Q: This site on the target, a rubrerythrin diiron-binding domain-containing protein from an Acidobacteriota bacterium, mixes greasy methionine, leucine and phenylalanine side chains with polar and charged ones. How does a 66-residue minibinder cover the former without stranding the latter away from water?

The target is: MQILTVLSAIESIETSVAKLYEWFSDNFTADREASGFFFRLAMQERSHATMVAFSKGLVRRSPNDFSAIDFDMALVDDLLQTVTDFRTQNPQPSLVQALDFSMAIESHAAEGIHRTTVIQSNPDVSKMINSLAKADHEHFKLLKDYADKVRRRTKIADGMASAS

The starting design is: NKFGKKKNHTEAEKEELRVLFREMLKDTGMNPYIAEQLVEHAVDLAHDKGAELVINSMEDFVKEIQ

Structure prediction before any mutation:
């Protein structure tokens, strides 16, 4: 598979995830912490998409420096469809829904055989997108920590109401 | 460009490249956070692949995004 096709797929993933996080940020404007959290993730995803777009131009200038990659495009299509379906089926998501879905997406993108396989299969591509792999891992950790915080607040509030 | 195909830049040379890439991006309308991330990405690639390739690629990129 040609590297430009793979980079375009990665760019599409980063762009779709950025749009998802922007949409969450817009849905939570009454909750400044939640809105700001998703806005910062969205900006990081946008920066990754821009880095990939730039890297595609670099590859075009030096195509002989990059080898072909084996990559499963069906997994990209599945991820993109999953994001679209979530937004259609949950037009007003709760914060817990948004955090849980975001963790599922980041686990698909960060832990994904798709990104690890690409990085390990082509050292030159690995150098260009290595920061994306590290950021995806950090995104999952941030999401998990925040989700745990939100669930703990809900549990404490429910306990206080019950003790009345 | 004064860097040519030079790789493995010093910290001073990397700072010169940062200034160059920031200047190339300043009038594009790109979000400042995104622009700075791209600058660091470009500096890292120049260090590894040579500055001439990355500078020329940035010129192309700036033309594409208008």
């Amino acid at each position: 598979m040609q590297i430009l096709t793979v980079l375009s797929a990665i760019e599409s993933i980063e762009t779709s995830v950025a749009k998802l996080y922007e949409w969450f940020s817009d849905n939570f404007t009454a909750d400044r912490e939640a809105s700001g959290f998703f806005f910062r993730l969205a900006m990081q995803e946008r920066s990754h998409a821009t880095m990939v777009a730039f890297s595609k131009g670099l590859v075009r200038r030096s195509p002989n420096d990059f080898s072909a990659i084996d990559f499963d495009m069906a997994l990209v299509d599945d991820l993109l469809q999953t994001v679209t379906d979530f937004r259609t089926q949950n037009p007003q998501p709760s914060l817990v829904q948004a955090l849980d879905f975001s963790m599922a997406i980041e686990s698909h993108a960060a832990e994904g055989i798709h990104r690890t396989t690409v990085i390990q299969s082509n050292p030159d591509v690995s150098k260009m997108i290595n920061s994306l792999a590290k950021a995806d891992h950090e995104h999952f950790k941030l999401l998990k920590d925040y989700a745990d915080k939100v669930r703990r607040r809900t549990k404490i509030a429910d306990g206080m109401a019950s003790a009345s | 460009n004064k860097f040519g195909k030079k790789k493995n830049h010093t910290e001073a040379e990397k700072e010169e490249l940062r200034v160059l890439f920031r200047e190339m991006l300043k009038d594009t309308g790109m979000n400042p956070y995104i622009a700075e991330q791209l600058v660091e990405h470009a500096v890292d690639l120049a260090h590894d692949k040579g500055a001439e390739l990355v500078i020329n690629s940035m010129e192309d990129f700036v033309k594409e995004i208008q």

A: It lays its second and third helices, plus a loop, across that mostly helical surface. All structures and binding outcomes here are predictions, with no affinity measurements behind them. Each variant is built on the best design so far and compared with it.

Q: What about editing the binder's glutamine 37 to glutamate and serine 57 to phenylalanine?

A: Gln37 rests against target Ser47, and Ser57 against target Phe54 and Leu58. The pair is predicted to be very damaging, with no reliable placement on the target. A ring may crowd the space serine occupies, but the new charge could also matter.

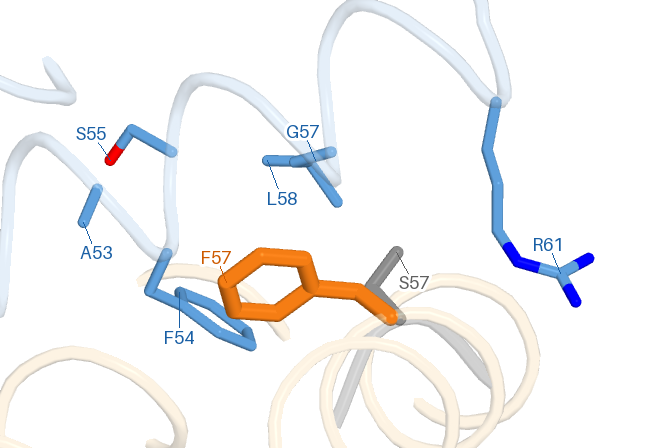
Serine 57 to phenylalanine is laid onto the earlier design's pose near target Phe54 and Leu58, with the old side chain gray, the new one orange and target residues blue. Each close-up shows one of several predicted models, with close polar atoms joined by dashes; the discussion ignores those that don't recur across predictions.

Q: And aspartate 48 to asparagine with phenylalanine 61 to methionine?

A: Binder Asp48 just grazes target Lys127, while binder Phe61 lies against target Thr50, Ala53 and Phe54. This variant is expected to be a much weaker binder, and its position is uncertain. Flexible methionine may be a poor substitute for a flat ring, though the lost charge is a suspect too.

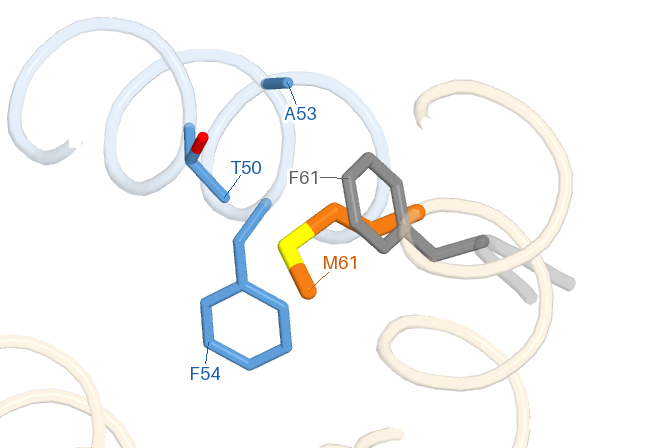
Phenylalanine 61 to methionine is shown with target Thr50, Ala53 and Phe54.

Q: How does asparagine 56 to phenylalanine fare?

A: In the binder's third helix, Asn56 touches target Arg61. Binding is predicted to be far worse. No trustworthy complex emerges to explain it, but a large, rigid ring may be hard to fit beside that arginine.

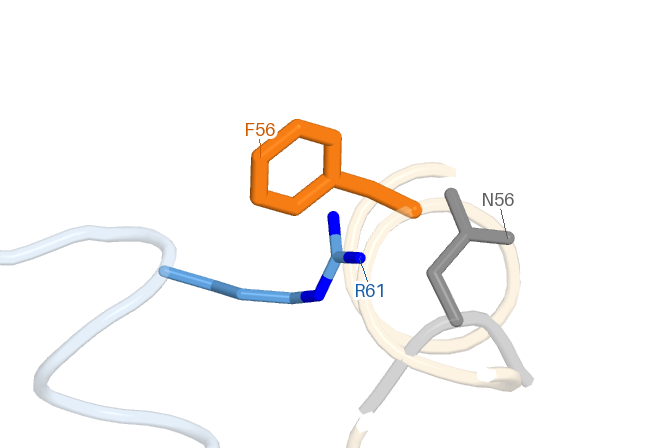
Asparagine 56 to phenylalanine is laid onto the earlier design's pose beside target Arg61.

Q: What of leucine 38 to glutamine with asparagine 56 to tryptophan?

A: Binder Leu38 meets target Phe54, and binder Asn56 meets target Arg61. Together the edits are predicted to be severely damaging, leaving the docking unsettled. Either could be responsible: one puts a polar amide against a greasy ring, and the other again brings aromatic bulk to position 56.

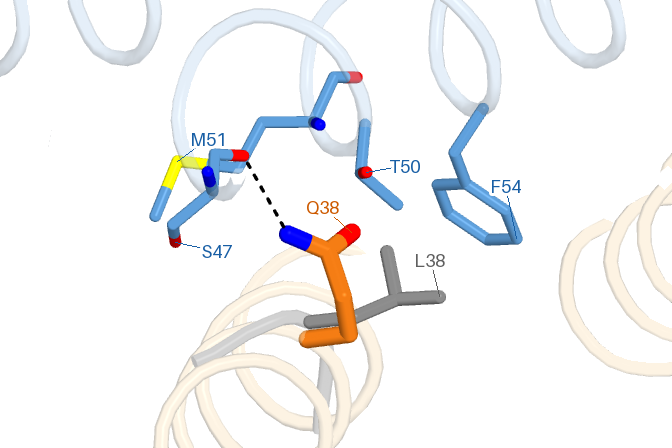
Leucine 38 to glutamine appears with target Thr50, Met51 and Phe54.

Q: Suppose the edits are leucine 38 to tyrosine and alanine 42 to isoleucine?

A: Both binder residues face target Phe54, the leucine in contact and the alanine at the margin. A much weaker binder is expected, with no dependable arrangement on the target. Enlarging two side chains a helical turn apart may overfill the space around that ring.

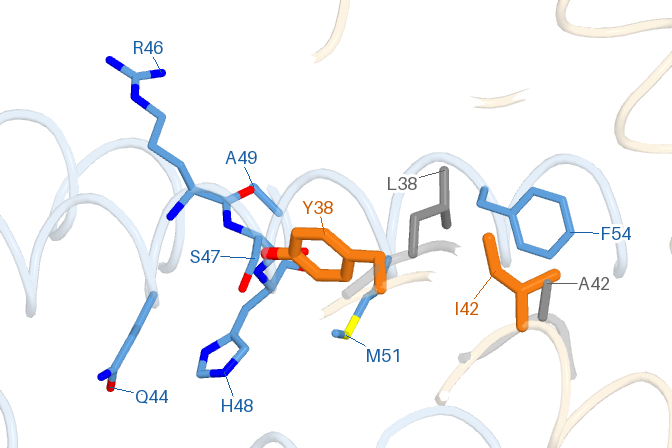
Leucine 38 to tyrosine and alanine 42 to isoleucine are laid onto the earlier design's pose near target Ser47, Met51 and Phe54.

Q: What happens with histidine 41 to asparagine and leucine 53 to glutamine?

A: Binder His41 contacts target Met51 and Met128 and hydrogen-bonds to target Ser55. Binder Leu53 leans on target Leu58 and Arg61. The variant is predicted to bind far worse and cannot be placed with assurance. Both amides probably cover greasy neighbours less well, but their effects cannot be separated.

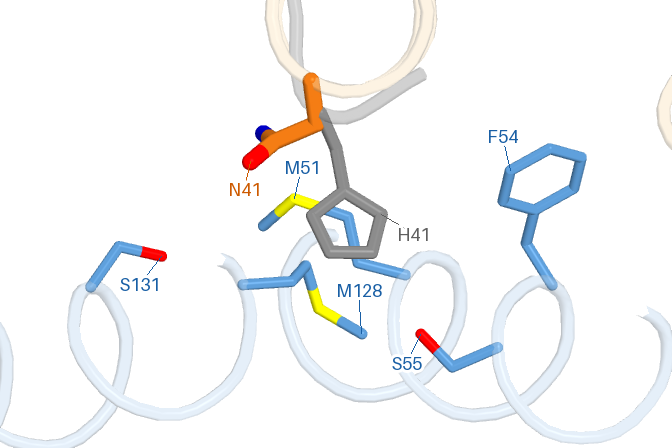
Histidine 41 to asparagine is shown among target Met51, Ser55 and Met128.

Q: How about tyrosine 33 to phenylalanine with aspartate 48 to glutamate?

A: Binder Tyr33 sits against target Met43 and Gln44, and binder Asp48 brushes target Lys127. The combination is predicted to be damaging. Phe33 keeps both contacts. Glu48 forms a salt bridge with target Lys127 but also nears target Asp124, so repulsion may offset the attraction.

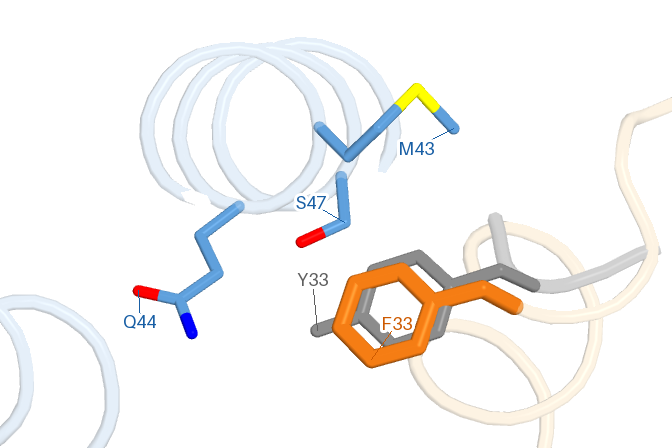
Tyrosine 33 to phenylalanine is shown beside target Met43 and Gln44.

Q: And aspartate 48 to glutamate alone?

A: Again the binder's aspartate only skims target Lys127, and again the variant is expected to be a weaker binder. The salt bridge and the approach to target Asp124 both recur. Elsewhere, binder Leu38 gains target Met51 and binder Ala42 settles against target Phe54, while binder Asn56 loses target Arg61. The like charges are a plausible cause, and the previous loss need not involve position 33.

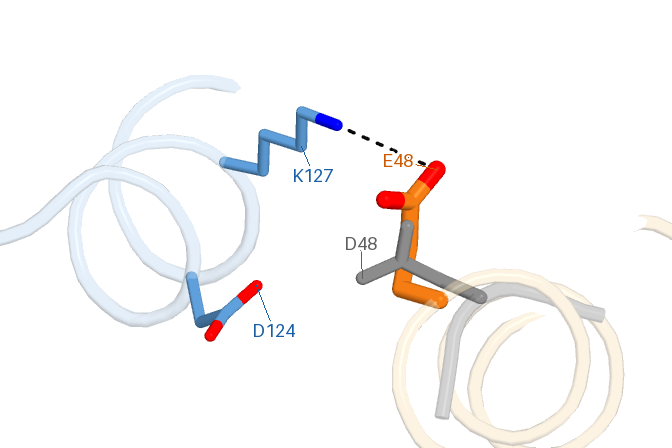
Aspartate 48 to glutamate is shown with target Asp124 and Lys127.

Q: What does leucine 38 to glycine do?

A: Leu38 reaches from the binder's second helix to target Phe54. The edit is predicted to be highly damaging, and no convincing complex forms in the model. Glycine removes the side chain and tends to loosen helices. With glutamine and tyrosine also appearing in heavy losses, this position seems to suit a medium-sized aliphatic residue.

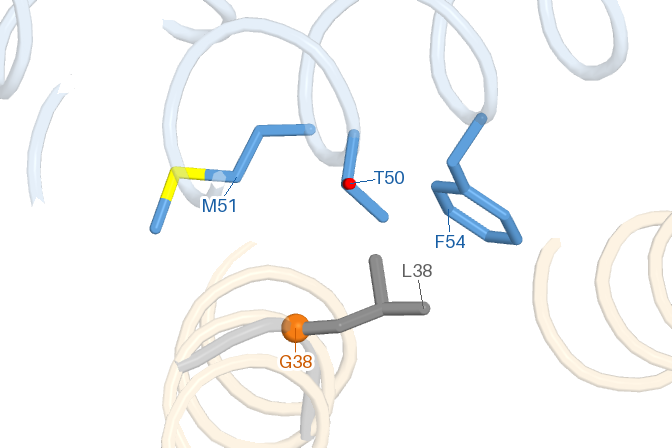
Leucine 38 to glycine is laid onto the earlier design's pose near target Thr50, Met51 and Phe54.

Q: What about phenylalanine 61 to isoleucine with glutamate 64 to aspartate?

A: Binder Phe61 covers target Thr50, Ala53 and Phe54, while binder Glu64 has only glancing contact with target Arg60. Predicted binding is far worse, and the orientation is unresolved. Both variants lacking this ring suffer, which suggests it matters, although each carries a second edit.

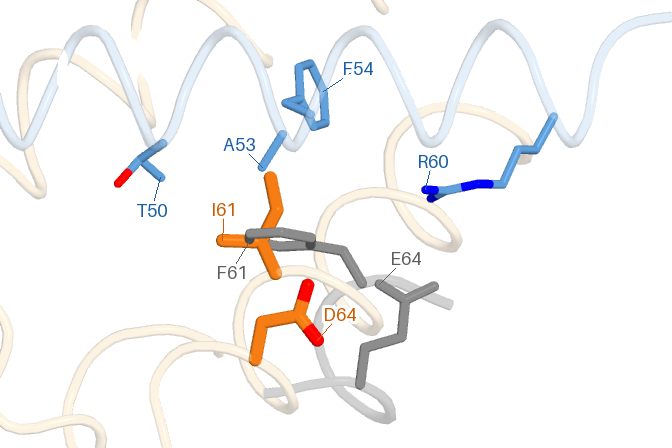
Phenylalanine 61 to isoleucine and glutamate 64 to aspartate appear with target Thr50, Ala53, Phe54 and Arg60.

Q: And serine 57 to glutamine?

A: The binder's serine nestles against target Phe54 and Leu58. This variant is expected to be a far weaker binder, without a credible docked structure. Together with the earlier phenylalanine, it suggests that only a small side chain fits where these helices meet.

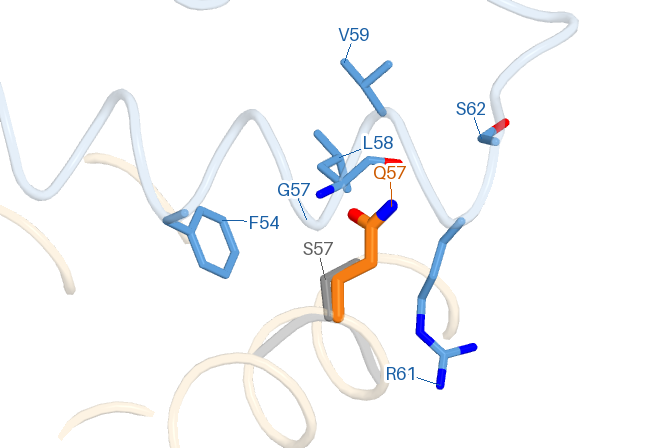
Serine 57 to glutamine is laid onto the earlier design's pose near target Phe54, Leu58 and Arg61.

Q: How do alanine 42 to glutamate and leucine 53 to tyrosine fare?

A: Binder Ala42 lies at the edge of target Phe54, and binder Leu53 touches target Leu58 and Arg61. The pair is predicted to be strongly damaging, and the binder's placement is doubtful. Burying a charge near the target's ring could be costly, as could replacing a branched side chain with a flat one.

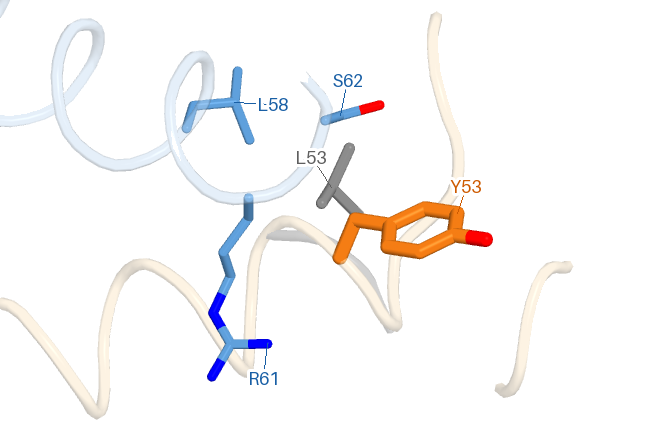
Leucine 53 to tyrosine is laid onto the earlier design's pose beside target Leu58, Arg61 and Ser62.

Q: What about glutamine 37 to arginine?

A: Binder Gln37 touches only target Ser47. The edit is predicted to be advantageous, so this variant becomes the best design so far. Arg37 keeps that contact and hydrogen-bonds to target Ser47 and His48, while binder Lys49 gains a salt bridge with target Asp65. Arginine's reach and hydrogen-bond donors probably suit this polar patch.

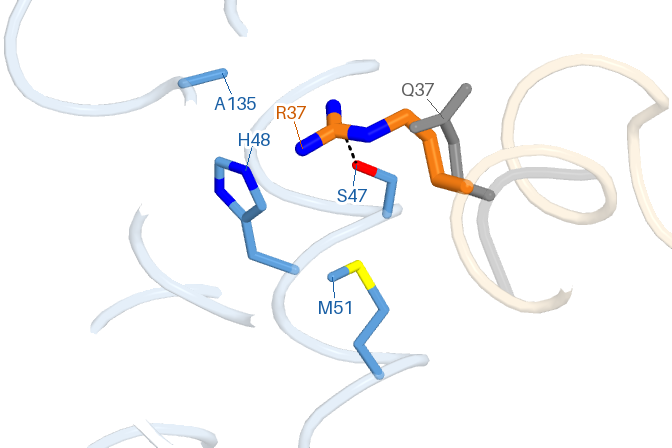
Glutamine 37 to arginine is shown with target Ser47, His48 and Met51.

Q: With Arg37 carried forward in the binder, what does leucine 53 to phenylalanine do?

A: Here binder Leu53 contacts target Leu58, Arg61 and Ser62. The variant is predicted to bind much worse. Phe53 touches the same residues, so the contacts do not explain the loss. Since the glutamine and tyrosine variants also suffer, leucine's particular shape may matter.

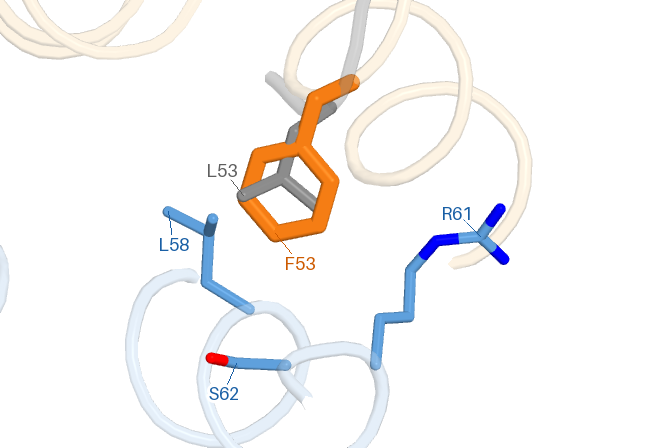
Leucine 53 to phenylalanine is shown against target Leu58, Arg61 and Ser62.

Q: And histidine 41 to phenylalanine with lysine 49 to leucine?

A: Binder His41 now touches target Met51 and Leu132 and hydrogen-bonds to target Ser55 and Ser131. Binder Lys49 forms salt bridges with target Asp65 and Asp124. The variant is expected to be a stronger binder, and both edits join the best design so far.

Phe41 lies among target Met51, Phe54, Ser131 and Leu132. Leu49 meets target Leu58 and Asp124, and binder Arg37 picks up target Met51. Broader nonpolar contact seems to outweigh the lost polar bonds, though neither edit can be credited alone.

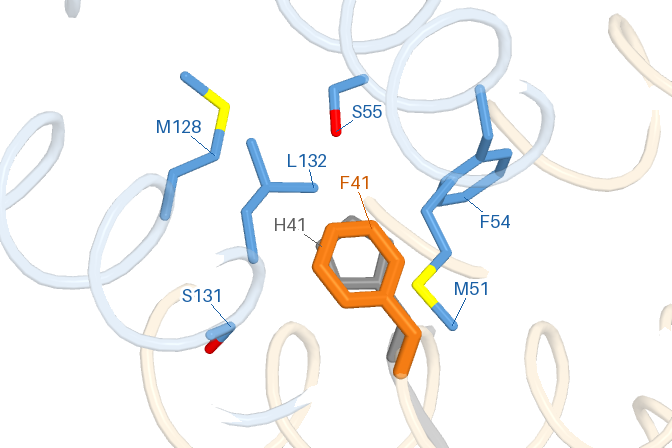
Histidine 41 to phenylalanine is shown among target Met51, Phe54, Ser131 and Leu132.

Q: From there, what about arginine 37 to glutamine with aspartate 48 to glutamate?

A: Binder Arg37 contacts target Ser47 and Met51 and hydrogen-bonds to target His48, while binder Asp48 rests on target Lys127. The pair is predicted to be tolerated, with no clear gain, so neither edit is kept. Gln37 retains only target Ser47. Glu48 forms a salt bridge with target Lys127, this time without crowding target Asp124. The edits may cancel, or arginine may matter less in this setting.

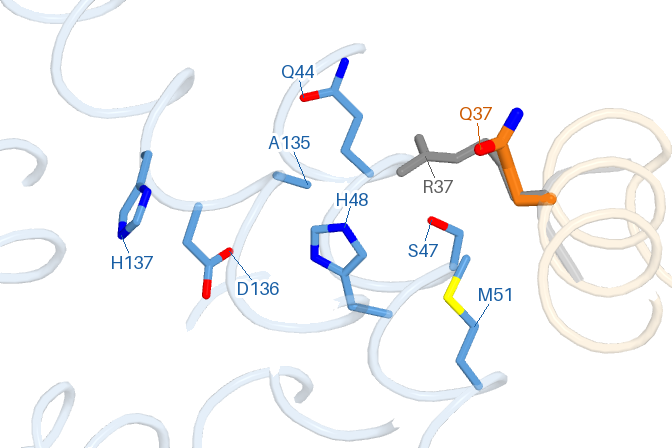
Arginine 37 to glutamine appears with target Ser47, His48 and Met51.

Q: How does aspartate 48 to tryptophan fare?

A: The binder's aspartate touches only target Lys127. Predicted binding stays about the same, and the edit is not kept. Trp48 also touches just that lysine, suggesting an open edge where bulk fits but earns little.

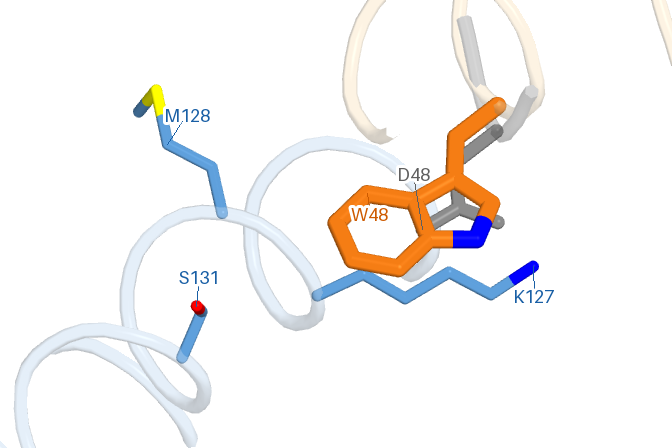
Aspartate 48 to tryptophan is shown near target Lys127, Met128 and Ser131.

Q: And aspartate 48 to leucine with asparagine 56 to leucine?

A: These binder residues contact target Lys127 and Arg61, respectively. The variant is expected to bind about as well, leaving the best design so far unchanged. Each leucine keeps the same partner, perhaps lying along its hydrocarbon stem. The earlier trouble at position 56 may therefore reflect aromatic size or shape more than lost polarity.

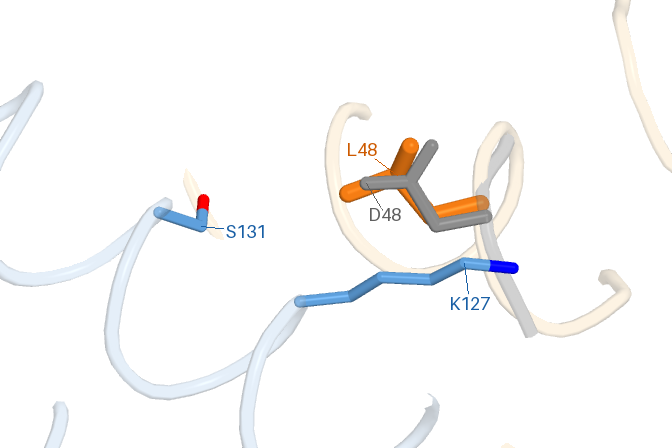
Aspartate 48 to leucine is shown beside target Lys127 and Ser131.

Q: Which design is best overall?

A: The one combining glutamine 37 to arginine, histidine 41 to phenylalanine and lysine 49 to leucine. It is predicted to bind far better than the starting design, with a confidently modelled interface.

Its sequence is: NKFGKKKNHTEAEKEELRVLFREMLKDTGMNPYIAERLVEFAVDLAHDLGAELVINSMEDFVKEIQ

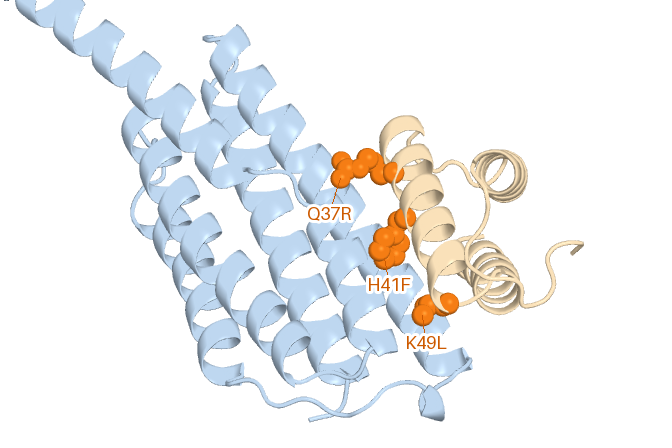
The whole final complex shows the target in pale blue and the binder in pale orange, with side chains that differ from the start as orange spheres.

Q: What does this target want from a binder?

A: The predictions favor a closely fitted, largely nonpolar surface around target Met51, Phe54 and Leu58. On the binder, that means leucines at 38 and 53, a small residue such as serine at 57, and probably the ring at 61 and alanine at 42. Phe41 and Leu49 are favored as a pair, with Phe41 extending the cover to target Leu132. Binder Leu45, Val54 and Met58 also surround target Phe54, and binder Ile34 spans target Met43 to Thr50, but these go untested.

At the rim, the predictions favor a long hydrogen-bond donor at binder position 37, reaching target His48, though it may be dispensable once Phe41 and Leu49 are present. In that setting, binder position 48 accepts varied side chains, and 56 accepts leucine alongside Leu48.

They argue against aromatic rings at binder positions 53 and 56, extra bulk at 57, stripping the side chain from 38, and bringing a negative charge close to target Asp124, even when it gains a salt bridge.